Mutating an antibody Fv against a thiol:disulfide interchange protein

The target is a thiol:disulfide interchange protein from an Oceanospirillaceae bacterium.

Target sequence: MESNKMMKTILKLAVIWLMPLTAIAAEYEAGTHYKVLDRPIKSNSDAIIVNEFFGYSCPHCNAFVPALHNWSKQQSDSVRLVEVPVTFGRSWENYAKAYYIGLQLGILEQTHDAMYNAVHVEKRRILSKKALGKFFAEQGVSEADFENAYNSFDLQNKLRQGKNLTVRAKITSVPSMLVNGKYMVDINMAGSPEGMLAVVDYLVAQEQAK

Starting antibody Fv, numbered sequentially along each chain: VH: EVQLQQSGPELVKPGASVKMSCKASGYTLTFYIMHWVKQKPGQGLEWIGYINPLLGNTKYNEKFKGKATLTSDKSSSTAYMELSSLTSEDSAVYYCARGNAMDYWGQGTLVTVSA VL: DIVMTQSPATLSVTPGDRVSLSCRASQSIDDWLHWYRQKSHESPRLLIKYATELESGIPSRFSGSGSGSDFTLSINSVEPEDVGVYYCQNVKDPPFTFGSGTKLEIK

Predicted starting complex, target first:
Amino acid sequence: MESNKMMKTILKLAVIWLMPLTAIAAEYEAGTHYKVLDRPIKSNSDAIIVNEFFGYSCPHCNAFVPALHNWSKQQSDSVRLVEVPVTFGRSWENYAKAYYIGLQLGILEQTHDAMYNAVHVEKRRILSKKALGKFFAEQGVSEADFENAYNSFDLQNKLRQGKNLTVRAKITSVPSMLVNGKYMVDINMAGSPEGMLAVVDYLVAQEQAK
Amino acid sequence: EVQLQQSGPELVKPGASVKMSCKASGYTLTFYIMHWVKQKPGQGLEWIGYINPLLGNTKYNEKFKGKATLTSDKSSSTAYMELSSLTSEDSAVYYCARGNAMDYWGQGTLVTVSA
Amino acid sequence: DIVMTQSPATLSVTPGDRVSLSCRASQSIDDWLHWYRQKSHESPRLLIKYATELESGIPSRFSGSGSGSDFTLSINSVEPEDVGVYYCQNVKDPPFTFGSGTKLEIK
């Protein structure tokens, strides 16, 4: 009786010790490396949506761009990067408008990197509607097309949707990432931008296996 | 530092074509449109058009449609202008200038059309 | 096309003078106007962008004012190095026309 109980106790302890380890060394833990949202955010897409939360005024976001771009190029068609500009304050909201206007006009590929460059390399302060219009003029956008995009219901809807997603994902710092509406990763939990992408890769793989 | 380095002077015959270059350094070519401007000797400035180097789209002054063709190559960070069917009226200095602010200008390319 | 009319065509001044150069657009261009100086045998140089914004590296003796259709470039104390031709440019709508220029000379 005593030896069988000791054998079962030893087996339980051995199982406990094995559970936190993986053979790959890339296993990450909820609460340590990422957060699990209490209320998952559903999408209408069959793809695994990976959101990056950012702001054009954020120096760490600017520094993260090359790594994120390279990561995105390596993903299969079943994984989509969708960027979300945060609106932590009035100046952040003005930069968020730049993102969505570039998207609406079909020139985001140009304006996304150009805006980061304008803020961080050229040290421009793009803090008003008029300053935004001048930025887009450098991209060849007429005043009329800018005014139409700026005053559009699409812009207002996108700002509202982005703010809603930011709040529901519990985003309080940038850059941060959300995997498939379920798992939030920030720099503090991941230790570095490279670490954040490694955690995201792990979570994407788990979602793909379902 | 931002620089726009233009190709050297051209001496050409009437009816010929010439293609000049504007090489950008110190910034990413595709972040700004590139304007081209004509100045005849002793005269003022005349806007020719612009190109968006990323998208390839152009806007021309109607006066120069059919005369000027704007292109670019982002891999070499260079914008180009070709002038066709040259006449003595095309003898001028031609400038490239960056962005809608035109904050940086090339040094100019002199084109002389001589019979 | 928007016609940009500059006056005077030539302005002869003494160093230290305060001068004003005029530019009129044939229709409203709001503040979408730039000012340039071109010295002899040089490329134009941006002085003032968007009617009133002093370009980085341009001396504070230069200033721009106006909006709509009437614009002014001011030099509050002319220096010998300010000799050249000054151009205004419409940058609101293509064609992005230039004015005919004002030649600034030292007496």

All structures and outcomes here are computed rather than measured, and real binding may differ.

Problem: Is heavy-chain I33→L, in CDR-H1, a predicted upgrade for binding over the baseline, our starting design?

Solution: No, it is predicted to be a large downgrade. I33 lies against target Q139 and G140, and its backbone hydrogen-bonds to the backbone of target E138. With leucine, the complex cannot be modelled reliably. Leucine is the same size but branches one carbon farther from the backbone, so shape may matter here. We keep isoleucine.

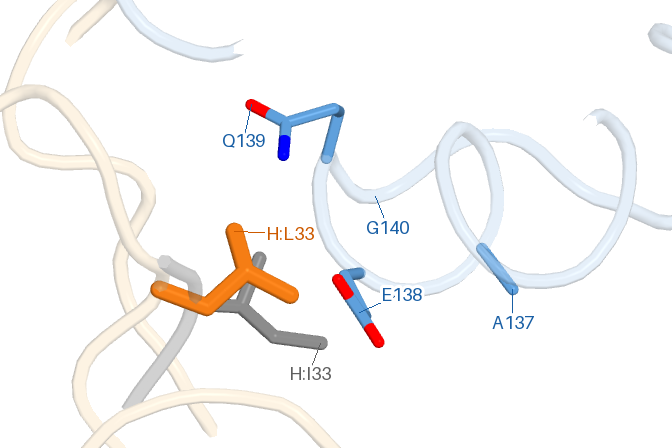
Heavy-chain I33→L beside target A137, E138, Q139 and G140, with the old side chain gray, the new one orange and the target's residues blue. Each close-up shows one of several predicted models, with close polar atoms joined by dashes; the text goes by what most predictions agree on, which may be fewer bonds.

Problem: If I introduce heavy-chain L55→N, in CDR-H2, does predicted binding go down?

Solution: Yes, it drops sharply. L55 only grazes target I107 and Q110, yet the smaller, polar asparagine leaves the antibody without a dependable placement on the target. Such faint contacts do not explain so large a loss. The baseline stands.

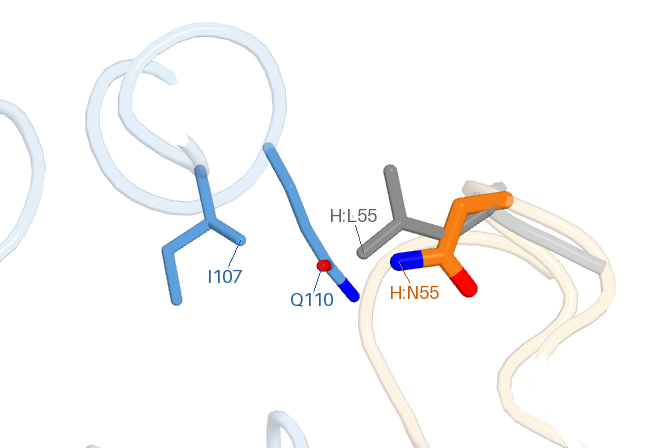
Heavy-chain L55→N, laid onto the earlier design's pose, with target I107 and Q110.

Problem: Is predicted binding diminished in the heavy-chain N100→Y variant, which alters CDR-H3?

Solution: Yes, greatly diminished. N100 nestles against A137 and E138 on a target helix and makes a backbone hydrogen bond to E138. The tyrosine variant yields no trustworthy binding arrangement. Where the backbone comes this close to the target, there may be no room for a large ring. Asparagine stays.

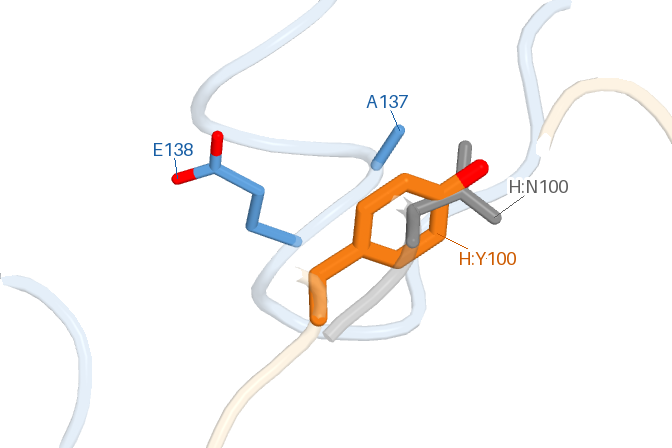
Heavy-chain N100→Y with target A137 and E138.

Problem: Would heavy-chain I33→V hurt how this antibody is expected to stick to the target?

Solution: Yes, it is predicted to hurt badly. Valine keeps isoleucine's branching and is just one carbon smaller, but the backbone bond to target E138 and the fit against Q139 and G140 give way to an uncertain complex. Taken with the leucine candidate, this suggests that the position needs both the length and the shape of isoleucine, which we retain.

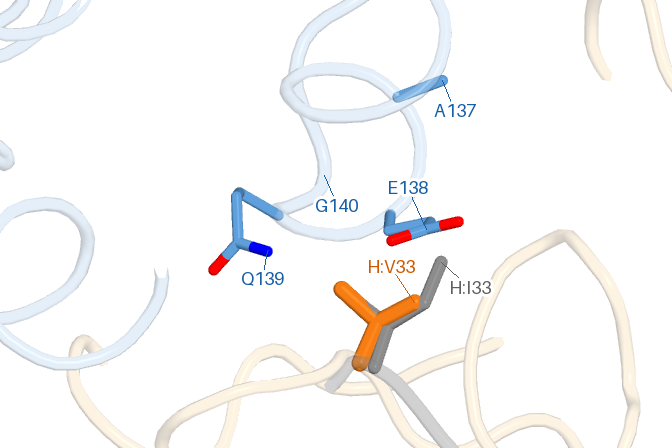
Heavy-chain I33→V with target A137, E138, Q139 and G140.

Problem: Is light-chain D31→N, in CDR-L1, a predicted upgrade over the baseline?

Solution: No, it is a steep downgrade in the prediction. D31 forms salt bridges with target K130 and K134, which lie one helical turn apart. Asparagine has nearly the same shape but no charge, and with it no convincing complex emerges. The likely lesson is that these lysines call for a negative partner. The baseline keeps its aspartate.

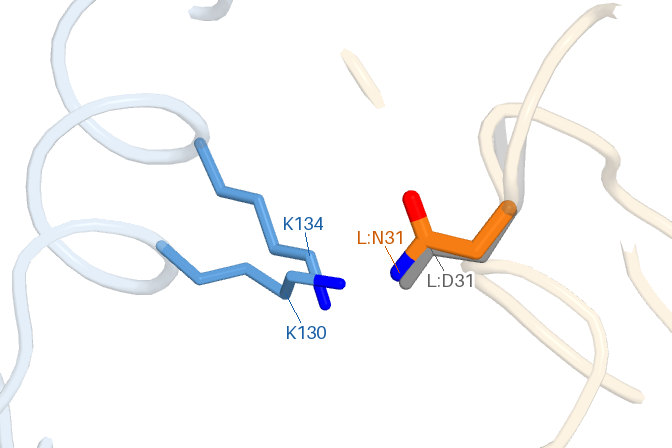
Light-chain D31→N, laid onto the earlier design's pose, with target K130 and K134.

Problem: If I introduce light-chain Y50→I, in CDR-L2, does predicted binding go down?

Solution: Yes, it falls a long way. Light-chain Y50 rests against target K134, while the isoleucine variant cannot be positioned with any assurance. An aromatic ring offers a broad face to a lysine's hydrocarbon stem and can attract its charged tip. A shorter aliphatic group probably cannot stand in for that, and the tyrosine remains.

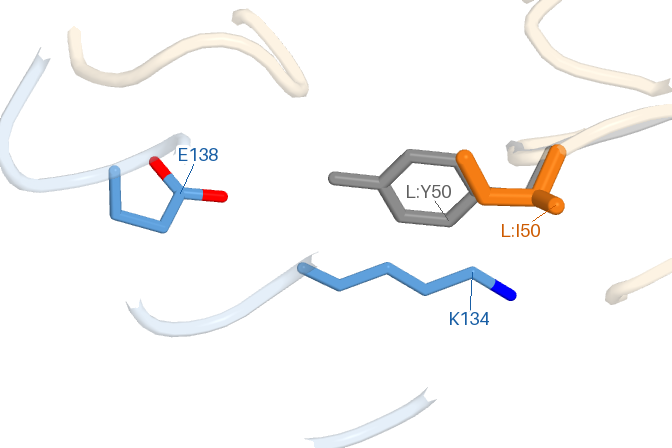
Light-chain Y50→I, laid onto the earlier design's pose, with target K134 and E138.

Problem: Is predicted binding diminished in the heavy-chain L54→F variant, which alters CDR-H2?

Solution: No; it is greatly enhanced. L54 lies against target Q110, whereas phenylalanine covers both Q110 and its helical neighbour E109. These target residues are polar at their tips but have hydrocarbon stems, and a flat ring plausibly buries more of that surface than leucine can. This candidate becomes the baseline.

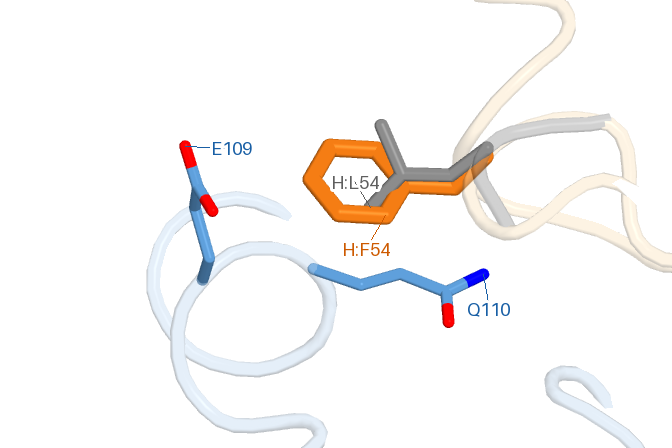
Heavy-chain L54→F with target E109 and Q110.

Problem: With heavy-chain F54 in place, would heavy-chain N100→A hurt how the antibody is expected to stick?

Solution: Yes, it is predicted to hurt a great deal. Alanine still touches target A137 and E138 and keeps the backbone hydrogen bond to E138, but the adjacent heavy-chain A101 loses its own backbone bond to E138. Asparagine may therefore help hold CDR-H3 in shape. Both a larger and a smaller replacement fare poorly, and N100 stays.

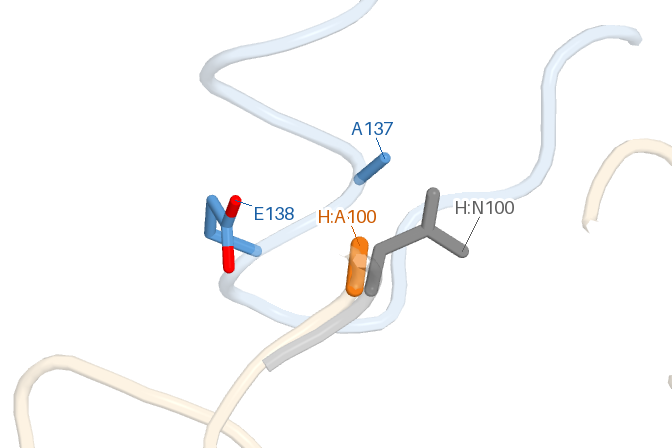
Heavy-chain N100→A with target A137 and E138.

Problem: Is heavy-chain F31→L, in CDR-H1, a predicted upgrade over the baseline?

Solution: No, the prediction makes it a sideways move. Like phenylalanine, leucine sits against target D113, A114 and N117 and makes a backbone hydrogen bond to Q139. Elsewhere, light-chain D31 regains a salt bridge with target K134 that the current baseline lacks, with no net benefit. This patch apparently accepts a hydrophobic side chain without a ring. With nothing gained overall, we keep F31.

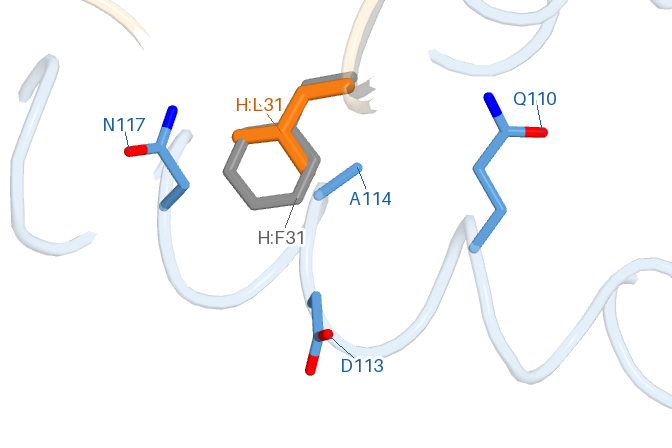
Heavy-chain F31→L with target Q110, D113, A114 and N117.

Problem: If I introduce heavy-chain T30→M, also in CDR-H1, does predicted binding go down?

Solution: Yes, it drops heavily. Threonine and methionine make the same backbone hydrogen bond to target Q110, so the local contact offers no explanation. Over in CDR-H3, however, heavy-chain N100 and A101 lose their backbone bonds to target E138. Replacing a short, branched side chain with a long, flexible one may shift how the loops settle on the target. The baseline is unchanged.

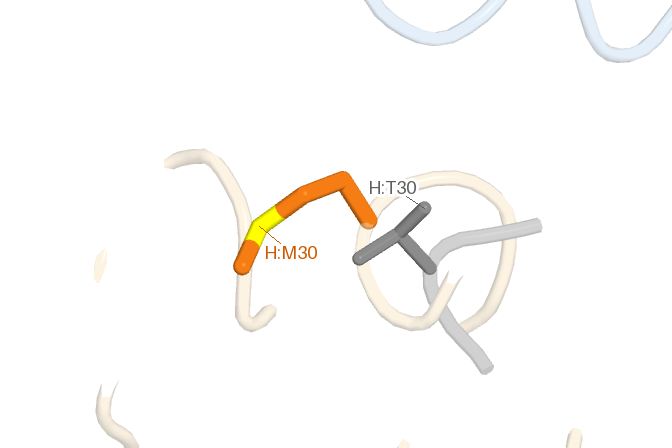
Heavy-chain T30→M, with no target residue close enough to be drawn.

Problem: Is predicted binding diminished by heavy-chain L55→N when the baseline carries heavy-chain F54?

Solution: No; it is enhanced. Leucine's glancing contact with target I107 and Q110 disappears, and asparagine makes no lasting contact of its own. Meanwhile heavy-chain Y50 settles against target G140, and light-chain D31 recovers its salt bridge with target K134.

The same mutation is strongly unfavorable in the starting design, which differs only at heavy-chain position 54. Perhaps F54 anchors the loop well enough that its neighbour can turn polar and face the water. We carry N55 forward with F54 as the new baseline.

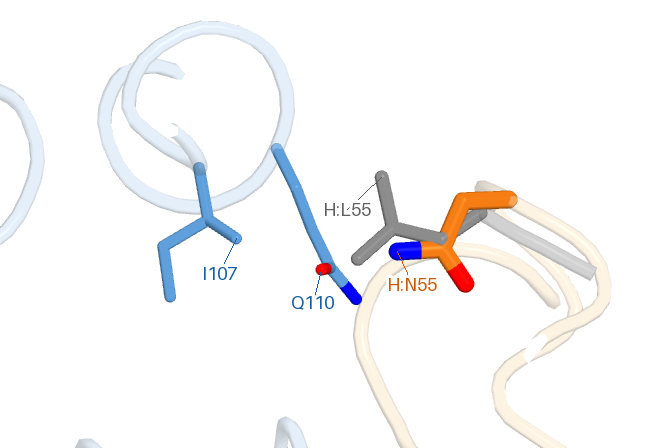
Heavy-chain L55→N with target I107 and Q110.

Problem: Would heavy-chain F31→M hurt how this antibody is expected to stick to the target?

Solution: Yes, it is predicted to hurt. Methionine keeps the contacts with target D113, A114 and N117 and the backbone bond to Q139, so the contacts alone do not account for the decline. Since leucine is tolerated, albeit on an earlier baseline, the cause may be methionine's slimmer, more flexible chain rather than the missing ring. F31 stays.

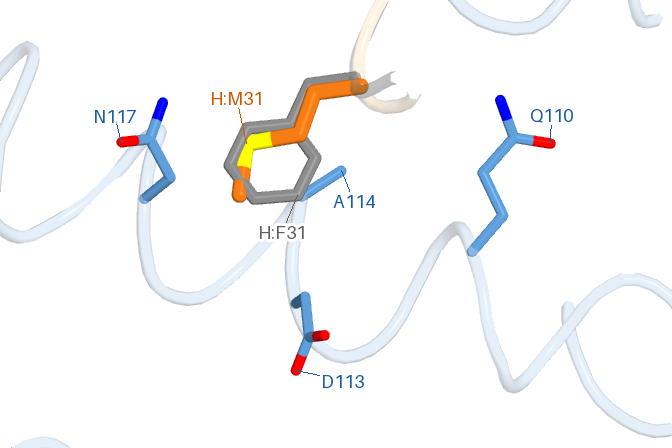
Heavy-chain F31→M with target Q110, D113, A114 and N117.

Problem: Is light-chain W32→E, in CDR-L1, a predicted upgrade over the baseline?

Solution: No, it is predicted to be a severe downgrade. W32 spreads across target K134, A137 and E143, and with glutamate the antibody finds no credible seat on the target. An acid might seem to suit K134, but it gives up tryptophan's broad surface and probably brings a repelling charge near E143. We keep the tryptophan.

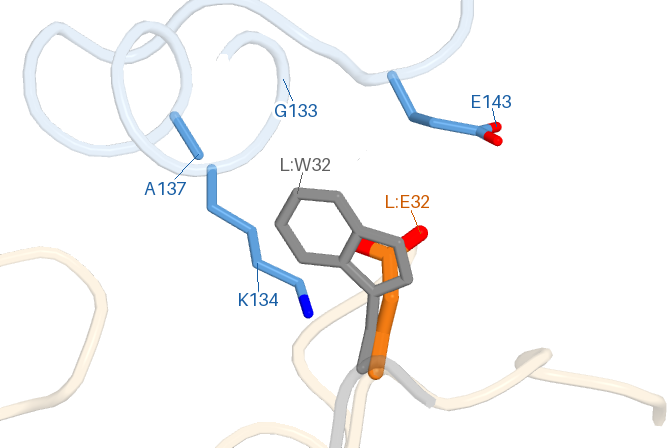
Light-chain W32→E, laid onto the earlier design's pose, with target G133, K134, A137 and E143.

Problem: If I introduce heavy-chain M102→F, in CDR-H3, does predicted binding go down?

Solution: No, it goes up. Neither side chain makes sustained contact with the target, and the salt bridge from light-chain E53 to target K134 is actually lost, so the contacts do not explain the gain. One possibility is that the stiffer ring supports CDR-H3 from behind, steadying heavy-chain N100 and A101 against target E138. This candidate becomes the baseline.

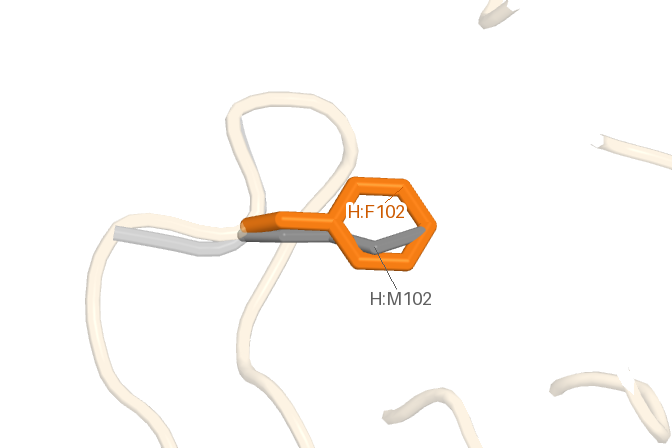
Heavy-chain M102→F, with no target residue close enough to be drawn.

The best design overall carries heavy-chain L54→F, L55→N and M102→F, with the light chain unchanged. It is predicted to bind far better than the starting design, and its interface is modelled with confidence.

Final sequence: VH: EVQLQQSGPELVKPGASVKMSCKASGYTLTFYIMHWVKQKPGQGLEWIGYINPFNGNTKYNEKFKGKATLTSDKSSSTAYMELSSLTSEDSAVYYCARGNAFDYWGQGTLVTVSA VL: DIVMTQSPATLSVTPGDRVSLSCRASQSIDDWLHWYRQKSHESPRLLIKYATELESGIPSRFSGSGSGSDFTLSINSVEPEDVGVYYCQNVKDPPFTFGSGTKLEIK

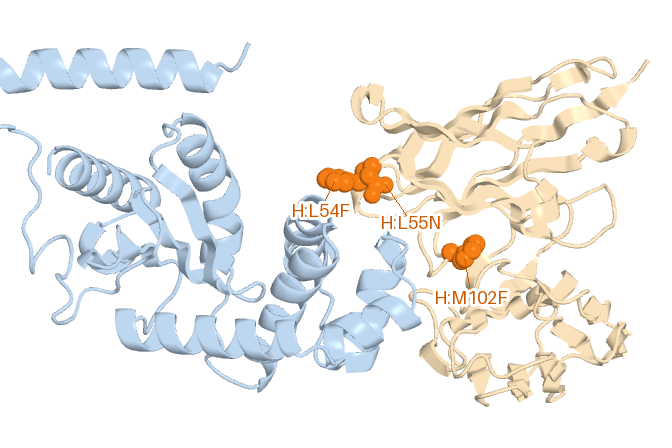
The whole final complex, with the target pale blue, the binder pale orange and the side chains that differ from the start shown as orange spheres.

What, then, does this target want from a binder? The predictions favor a close fit along target A137 to G140, with backbone hydrogen bonds to E138 from heavy-chain I33, N100 and A101. They favor isoleucine at heavy-chain 33 and asparagine at 100, supported by threonine at 30 and phenylalanine at 102. Heavy-chain Y32, Y50 and N52 add hydrogen bonds, though no candidate tests them.

Along the target's E109 to N117 helix, the predictions favor an aromatic ring at heavy-chain 54 and phenylalanine or leucine at heavy-chain 31. Asparagine at heavy-chain 55 is favored only alongside F54. Around target K134, they favor a negative charge at light-chain 31 and aromatic side chains at light-chain 32 and 50, while the salt bridge from light-chain E53 appears dispensable. Light-chain K92, also untested, pairs with target E143.

The predictions argue against even conservative swaps at heavy-chain 33, a much larger or smaller residue at heavy-chain 100, methionine at heavy-chain 30 or 31, neutralizing light-chain D31, and giving up the light-chain rings that lie against target K134.